# Reading an interface: a minibinder for serine--tRNA ligase

The starting design is a helical minibinder of 82 residues. Its target is serine--tRNA ligase from a Marine Group I thaumarchaeote, possibly just one domain of the enzyme. All structures and binding outcomes here are computed, not measured.

Target sequence: MKNRQRKNLRRQGAIERIEPTIEKYEKILPAEKELLKLMRKEKDLPPNNIPMMEKKIKQFEKKLERAKNTLENTKANLNG

Starting design: MLEELYEKAKRYLKDTNMPTKIKAERAKDIAIEMDEKGLMDKDDFKVIFALMDKAIKIADKNPKEAEEMIEGFVKYMEALLN

Backbone model:
Amino acid sequence: MKNRQRKNLRRQGAIERIEPTIEKYEKILPAEKELLKLMRKEKDLPPNNIPMMEKKIKQFEKKLERAKNTLENTKANLNG
Amino acid sequence: MLEELYEKAKRYLKDTNMPTKIKAERAKDIAIEMDEKGLMDKDDFKVIFALMDKAIKIADKNPKEAEEMIEGFVKYMEALLN
Repeated sequence: MKNRQRKNLRRQGAIERIEPTIEKYEKILPAEKELLKLMRKEKDLPPNNIPMMEKKIKQFEKKLERAKNTLENTKANLNG
Repeated sequence: MLEELYEKAKRYLKDTNMPTKIKAERAKDIAIEMDEKGLMDKDDFKVIFALMDKAIKIADKNPKEAEEMIEGFVKYMEALLN
């Protein structure tokens, strides 16, 4: 197998692993944001921890952005 | 199935003949079933369970706020189905 064909097989495998990850975060992130809205409205509610939820959402947003960037870069390098 | 639980919760919220306290109790049961079936994050369940408990406690004195809490849970489920 030529080096270019081997690189394309690895890139296609990476795409197949990245796309489900993006789909997962795209579903989870809106749900977590709805929950944060409820937590902000009901501040006295045990076990309410708004700062931890805000941090969780930021981390998910960063992971989603990185996954999208990796996907775009991998697709751009495909066959190239 | 999450879709069946979501539709059930929407029906309870829209039912004008169901007392608000009963709506909150049924929503809590839905949250428990979601947790048992692994349909939600465990930390999310703790918050949602506490929210439905509060909705039950305030339902007689403040039914509007209790129904807003139930509606928030319904929106959470809707987002998961997106």

The binder meets the target mainly through helices 3 and 4. Its Val47, Ile48, Leu51 and Tyr76 cover a nonpolar patch formed by target Leu35, Leu38 and Met39. At one edge, binder Asp41 and Asp44 form salt bridges with target Lys56. At another, binder Lys54 and Glu68 pair with target Glu42 and Lys41.

Every swap is made in the binder, and each design is compared with the best so far, called the working design.

## 1. Glu65Tyr

What is the likely effect of Glu65Tyr?

Result: Likely no real change in binding. On helix 4, Glu65 sits near the like charge of target Glu42. Tyrosine removes that repulsion, hydrogen-bonds to Glu42 and rests against target Lys41. However, the binder shifts and its Leu51 trades partners, which may cancel the benefit. The swap is not kept.

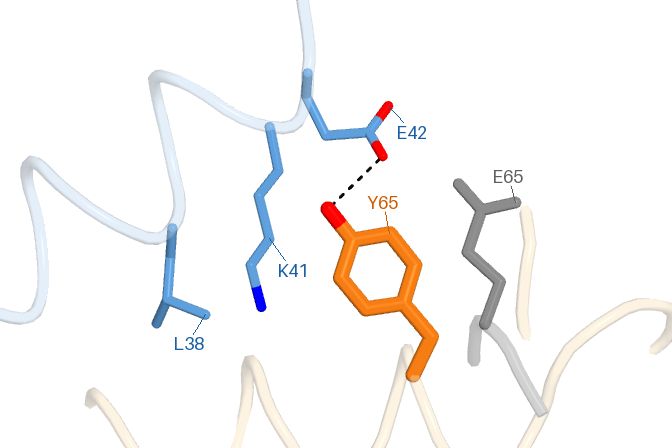
Glu65Tyr beside target Leu38, Lys41 and Glu42, with the old side chain gray, the new one orange and the target's residues blue. In every panel, a dashed line is a polar contact in that particular model; the text goes by what most predictions agree on, which may be fewer bonds.

## 2. Ala50Ser, Leu51Met, Met69Tyr and Ala79Leu

Would I regret ordering these swaps together?

Result: Probably; predicted binding gets worse. The original side chains touch the target from Pro30 at one end of the site to Leu45 at the other. The variant cannot be placed reliably, so there are no new contacts to explain the loss, and the set is dropped.

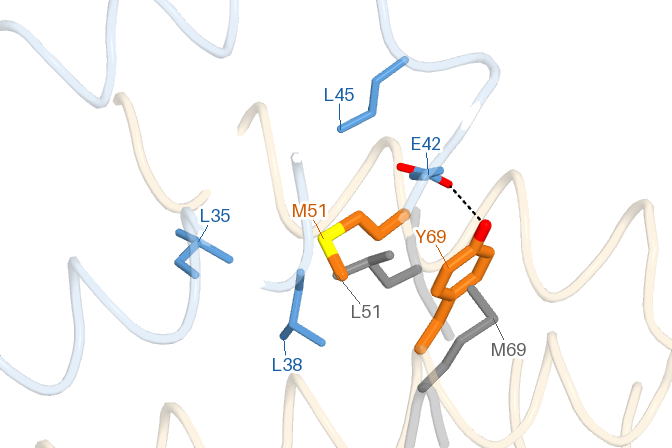
Leu51Met and Met69Tyr with target Leu35, Leu38, Glu42 and Leu45.

## 3. Leu51Ile, Glu65Leu, Lys75Arg and Ala79Met

Should this combination be avoided?

Result: Yes, predicted binding drops. Arg75 gains a salt bridge to target Glu34 but approaches the positive Lys41, and Met79 also reaches Glu34. Meanwhile, Ile51, Leu65 and the unchanged Lys54 all lose their contact or pairing with target Glu42. Leaving that acid with fewer partners may outweigh the gains.

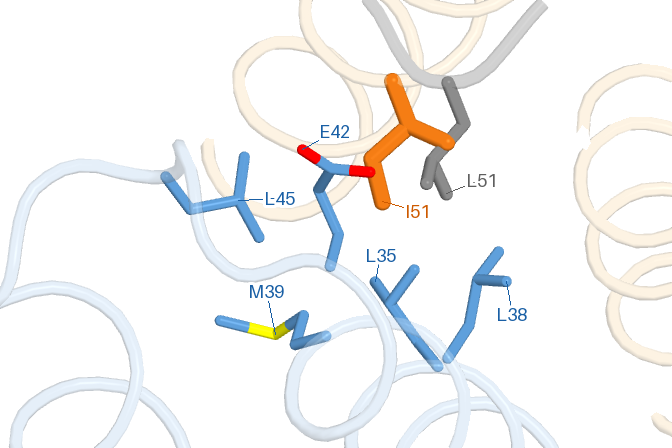
Leu51Ile among target Leu35, Leu38, Met39, Glu42 and Leu45.

## 4. Lys54Tyr

Does Lys54Tyr leave affinity intact?

Result: Yes, predicted affinity is about the same. On helix 3, Lys54 forms a salt bridge with target Glu42 and touches Leu45. Tyrosine substitutes a hydrogen bond and spreads across target Glu42, Asp44 and Leu45 as the pose shifts. Extra surface may make up for the lost charge. The starting design remains the working design.

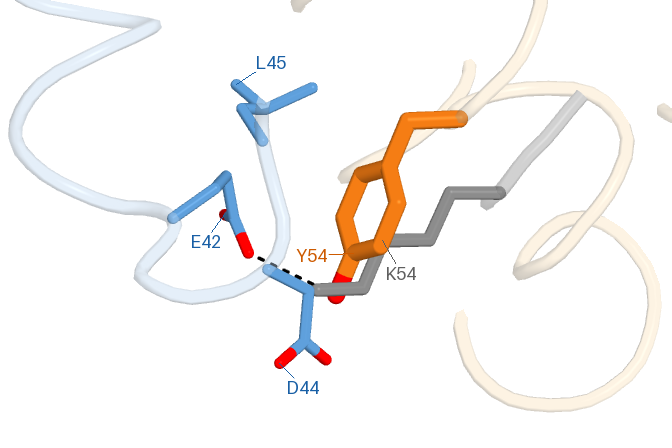
Lys54Tyr beside target Glu42, Asp44 and Leu45.

## 5. Lys75Phe

What is Lys75Phe likely to do?

Result: Likely a gain in binding. Lys75, on helix 4, only grazes target Glu34, whereas phenylalanine lies against Pro30, Ala31 and Glu34. A flat ring probably covers this stretch of helix better than a flexible, charged chain. Binder Val47 also gains target Asn49 and Met53, though binder Leu51 loses Glu42 and Leu45. This becomes the working design.

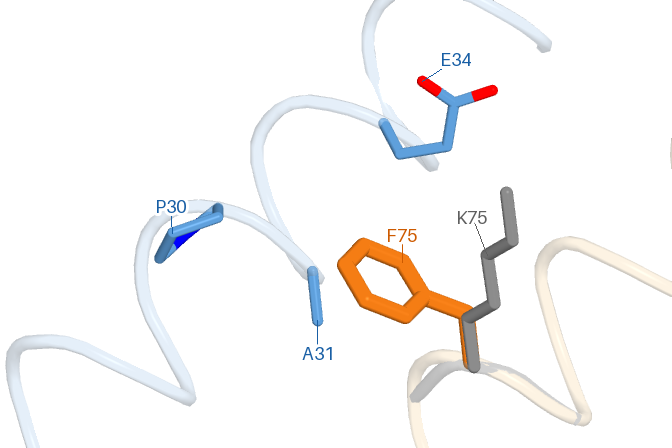
Lys75Phe with target Pro30, Ala31 and Glu34, the old binder laid onto the new pose.

## 6. Glu65Arg

Is Glu65Arg a swap I would regret ordering?

Result: No, it improves predicted binding. Reversing the charge turns repulsion from target Glu42 into a salt bridge. That apparently outweighs the loss of the pairing between binder Glu68 and target Lys41. Arg65 joins Phe75 in the working design.

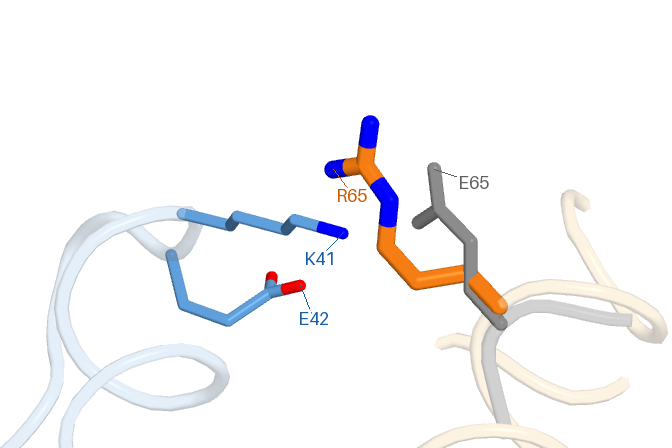
Glu65Arg beside target Lys41 and Glu42.

## 7. Thr16Pro, Lys54Arg, Met69Leu and Leu80Tyr

Should these swaps be avoided?

Result: No, together they boost predicted binding. Lys54 now touches target Glu42 without a salt bridge; arginine, with its broad charged tip, bridges to both Glu42 and Asp44 of the target. Leu69 adds target Leu38 to methionine's contact with Glu42. Tyr80 keeps leucine's contact with target Ile28 and adds a hydrogen bond to Glu32.

Binder Arg65 also gains a hydrogen bond to the backbone of target Leu38, while loop position 16 has no lasting target contact before or after. No single swap can take the credit, and all four enter the working design.

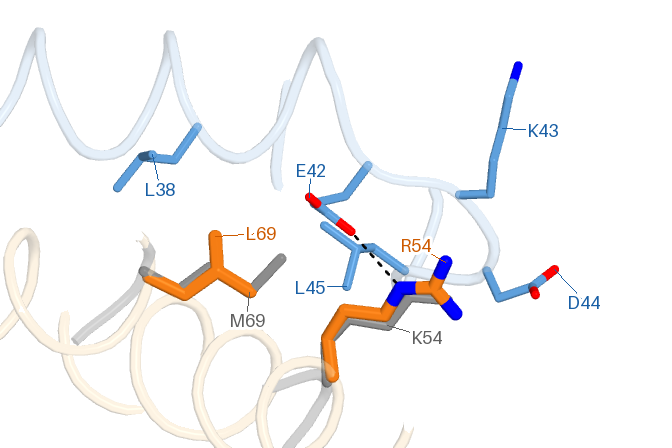
Lys54Arg and Met69Leu with target Leu38, Glu42, Lys43, Asp44 and Leu45.

## 8. Glu4Lys

Does affinity survive Glu4Lys?

Result: Yes, it is predicted to stay about level. Position 4 lies on helix 1, where neither side chain engages the target, so the reversed charge probably has little to act on. The swap is not carried forward.

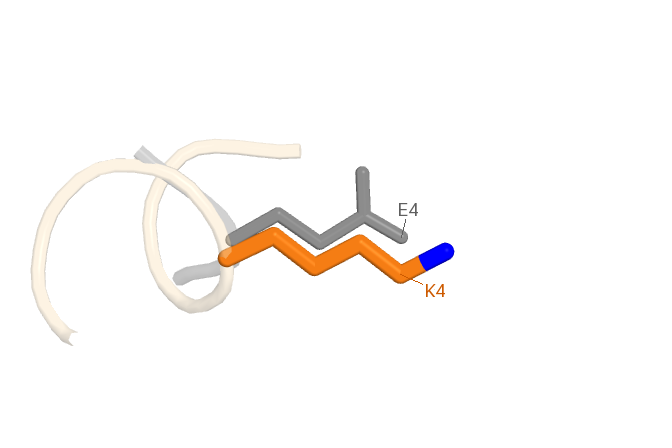
Glu4Lys, with no target residue close enough to be drawn.

## 9. Arg65Leu

What is the likely effect of Arg65Leu?

Result: Likely a large loss in binding. Leucine can form neither the salt bridge to target Glu42 nor the hydrogen bond to the Leu38 backbone, and it merely brushes Lys41 and Glu42. Binder Glu68 regains target Lys41, evidently too little to compensate. Arg65 stays.

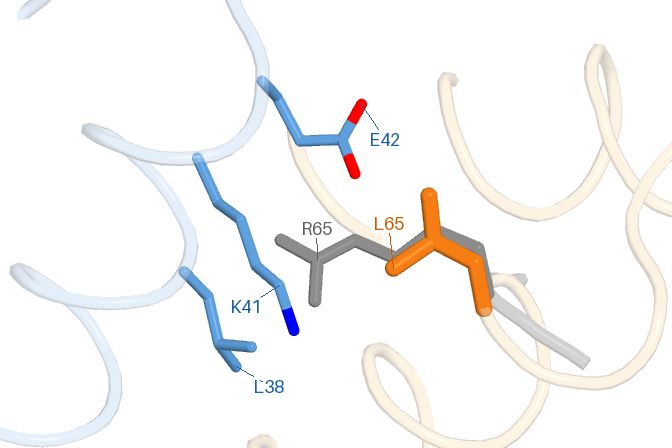
Arg65Leu with target Leu38, Lys41 and Glu42.

## 10. Val47Ala

Would I regret ordering Val47Ala?

Result: Probably; binding is predicted to weaken. On helix 3, Val47 nestles among target Leu35, Met39, Asn49 and Met53. Alanine reaches only the methionines, presumably leaving this largely nonpolar hollow underfilled. Farther off, binder Tyr80 loses its hydrogen bond to target Glu32. Val47 stays.

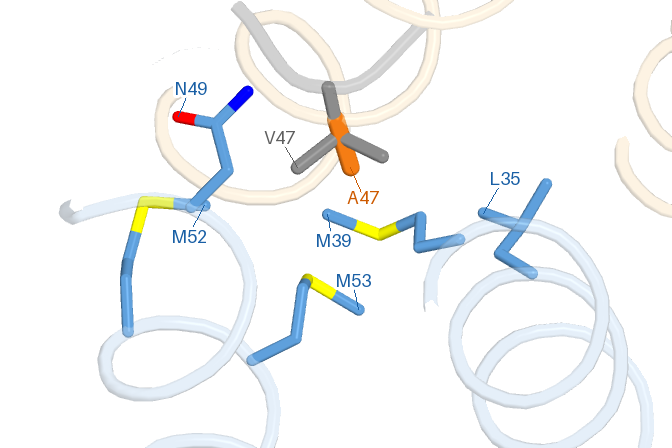
Val47Ala among target Leu35, Met39, Asn49, Met52 and Met53.

## 11. Gly72Asp

Should Gly72Asp be avoided?

Result: Yes, predicted binding drops sharply. Gly72, on helix 4, lightly touches target Leu35 and Leu38. The variant has no trustworthy placement, but a plausible explanation is that aspartate forces bulk and charge into a tight, oily space. Gly72 stays.

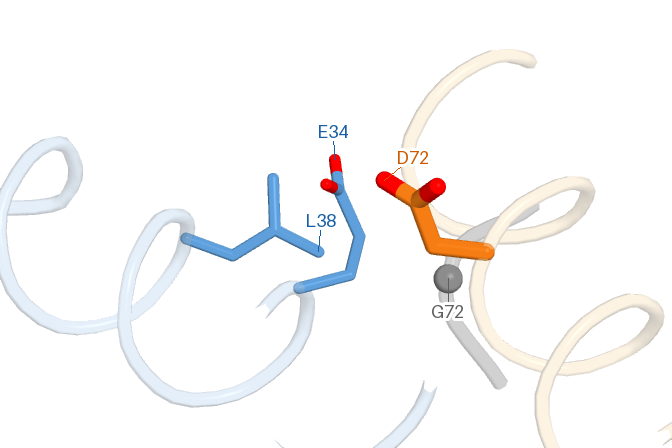
Gly72Asp near target Glu34 and Leu38.

## 12. Asp44Tyr, Val47Leu, Phe75His and Ala79Phe

Do these swaps leave affinity intact?

Result: No, predicted affinity falls steeply. Tyr44 hydrogen-bonds to target Glu32 but gives up the salt bridge to Lys56, and Phe79 settles against target Lys27, Ile28 and Ala31. Leu47 slips off target Leu35 and Met39, while His75 loses the contacts phenylalanine made. New contacts at the rim seem not to repay these losses, and the set is dropped.

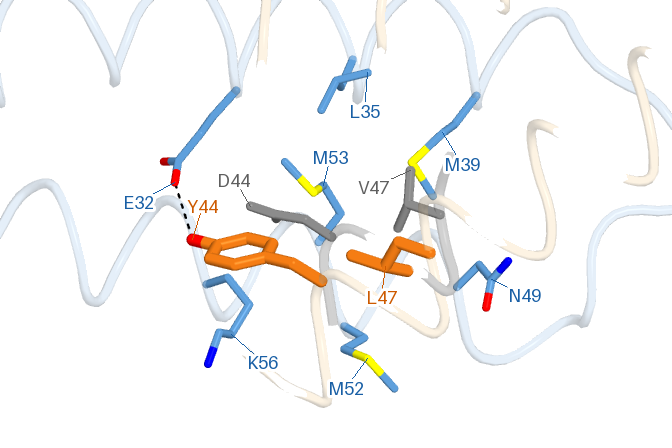
Val47Leu and Asp44Tyr with target Glu32, Leu35, Met39, Met53 and Lys56.

## 13. Asp43Pro, Lys46Arg, Ile48Arg and Ala79Val

What is this group likely to do?

Result: Likely a large loss in binding. In the working design, Asp43 and Lys46 touch target Met52, Ile48 touches Leu35, and Ala79 skims the surface near Ile28. No dependable complex emerges for the variant. Proline could disturb helix 3, or Arg48 could bring charge against the nonpolar patch, but the cause is unresolved.

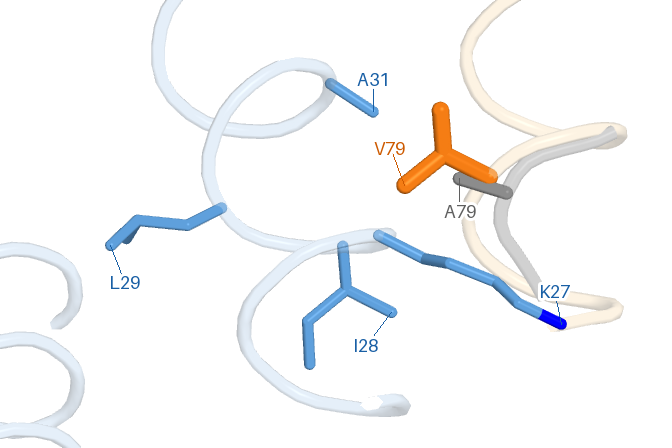
Ala79Val near target Lys27, Ile28, Leu29 and Ala31, the variant laid onto the earlier design's pose.

## 14. Asp44Glu, Val47Trp, Leu69Asn and Phe75Arg

Is this a set I would regret ordering?

Result: Probably; predicted binding gets much worse. Glu44 loses the bridge to target Lys56 yet stays near the like-charged Glu32. Trp47 extends to target Met52 and Lys56 but leaves Leu35. Asn69 hydrogen-bonds to target Glu42 while losing Leu38, and Arg75 only skims Ala31. The combined loss of nonpolar contact is a plausible cause.

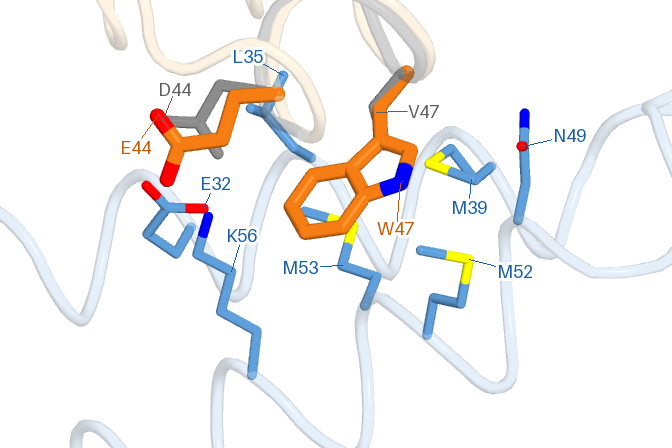
Val47Trp and Asp44Glu with target Glu32, Leu35, Met39, Met52, Met53 and Lys56.

## 15. Ala50Ser, Leu51Ile, Leu69Tyr and Phe75Lys

Is this combination one to avoid?

Result: Yes, predicted binding drops heavily. Ser50 loosens the contact with target Pro46, Ile51 keeps Met39 but loses Leu38, and Lys75 gives up nearly all that phenylalanine covers. Tyr69 adds a hydrogen bond to target Glu42, while binder Arg65 loses its backbone bond. Undoing Lys75Phe probably contributes, though its share is unknown.

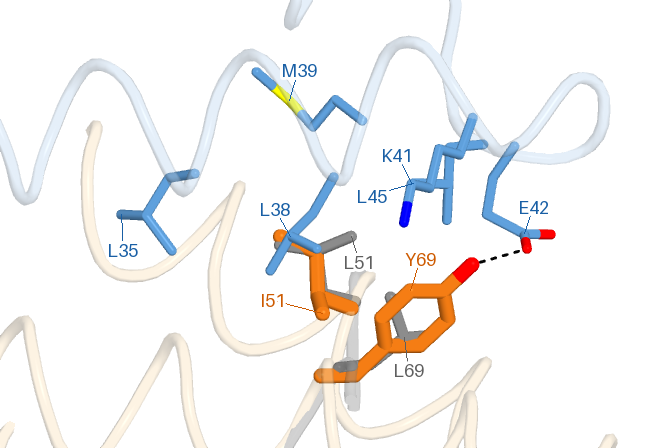
Leu51Ile and Leu69Tyr with target Leu35, Leu38, Met39, Lys41, Glu42 and Leu45.

## 16. Leu51Gln

Does Leu51Gln preserve affinity?

Result: No, predicted affinity falls a long way. Leu51, on helix 3, lies against target Leu38 and Met39. Glutamine trades both for a hydrogen bond to the backbone of target Leu35, and binder Leu69 loses Leu38 too. A polar amide appears to be a poor substitute for hydrocarbon here. Leu51 stays.

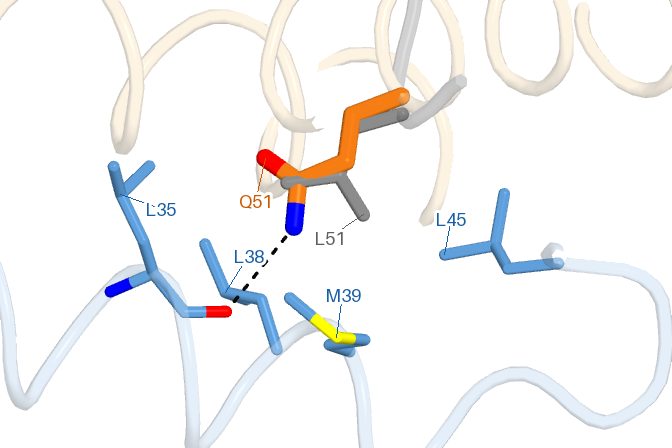
Leu51Gln among target Leu35, Leu38, Met39 and Leu45.

## 17. Arg54Asp, Leu69Ile, Ala79Gly and Tyr80Arg

What is the likely effect of these swaps?

Result: Likely a large loss in binding. Asp54 replaces the bridges to target Glu42 and Asp44 with a negative charge beside Glu42. Ile69 retreats from target Leu38 and Glu42, and Gly79, like alanine, makes little contact. Arg80 gains a salt bridge to target Glu32. The charge reversal at 54 is a natural suspect, but this design does not isolate it.

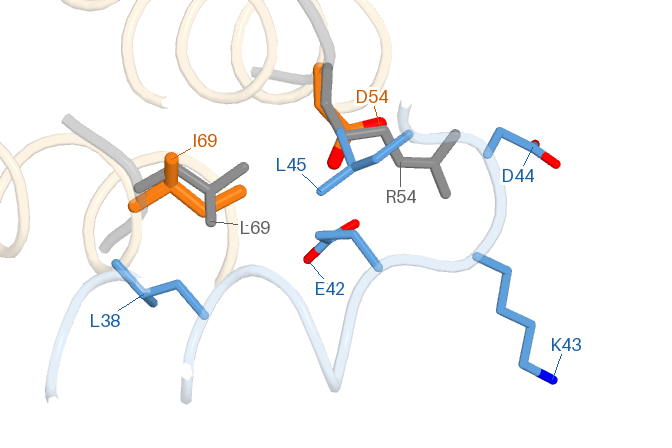
Arg54Asp and Leu69Ile with target Leu38, Glu42, Lys43, Asp44 and Leu45.

## 18. Arg54Met

Would I regret ordering Arg54Met?

Result: Probably; predicted binding gets worse. Methionine still lies along target Glu42, Asp44 and Leu45 but cannot form salt bridges. This suggests that arginine's charged tip contributes something that a long side chain alone does not. Arg54 stays.

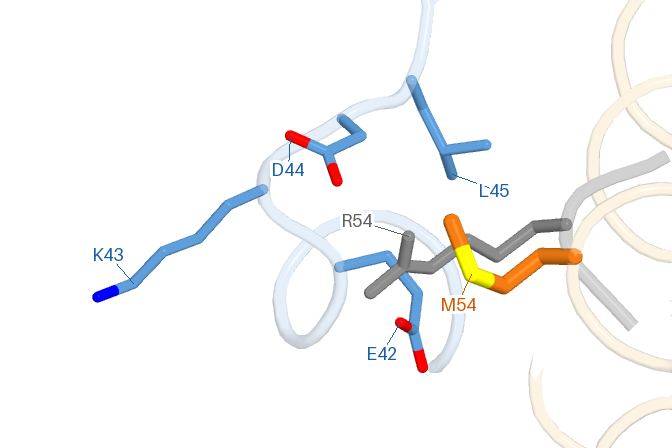
Arg54Met beside target Glu42, Lys43, Asp44 and Leu45.

## 19. Ile48Glu

Should Ile48Glu be avoided?

Result: Yes, predicted binding drops sharply. Ile48, on helix 3, rests against target Leu35, and with glutamate the binder's placement becomes uncertain. Burying a charge beside leucine is probably costly, which would also fit the loss in the group containing Ile48Arg. Ile48 stays.

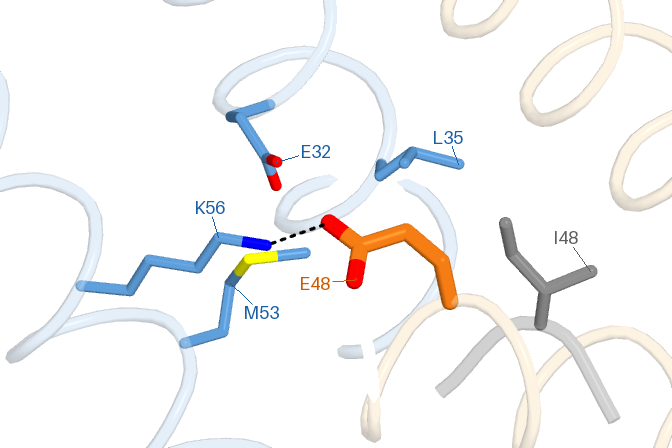
Ile48Glu near target Glu32, Leu35, Met53 and Lys56.

## What this target wants

Design 7 is the best overall, carrying Thr16Pro, Lys54Arg, Glu65Arg, Met69Leu, Lys75Phe and Leu80Tyr. Its interface is modelled with confidence, and it is predicted to bind far better than the starting design.

Final design: MLEELYEKAKRYLKDPNMPTKIKAERAKDIAIEMDEKGLMDKDDFKVIFALMDRAIKIADKNPKRAEELIEGFVFYMEAYLN

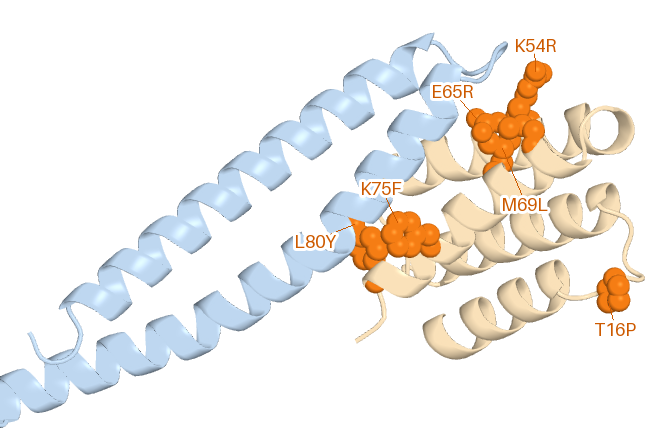
The whole final complex, with the target pale blue, the binder pale orange and the side chains that differ from the start as orange spheres.

The predictions favor a snug, nonpolar center, with binder Val47, Ile48 and Leu51 covering target Leu35, Leu38 and Met39, and glycine left at 72. They also favor an aromatic ring at 75, where phenylalanine covers target Pro30, Ala31 and Glu34.

Facing the target's acidic loop, the predictions favor positive charge: Arg65 for Glu42, and Arg54 for both Glu42 and Asp44. Binder Leu69, against target Leu38, and Tyr80, bonded to target Glu32, belong to the best design but are never tested alone.

The predictions argue against shrinking Val47, putting an acid at 48 or 72, making 51 polar, or exchanging either arginine for a nonpolar side chain. On this target, a new hydrogen bond or salt bridge seems to help most when the nonpolar center stays intact.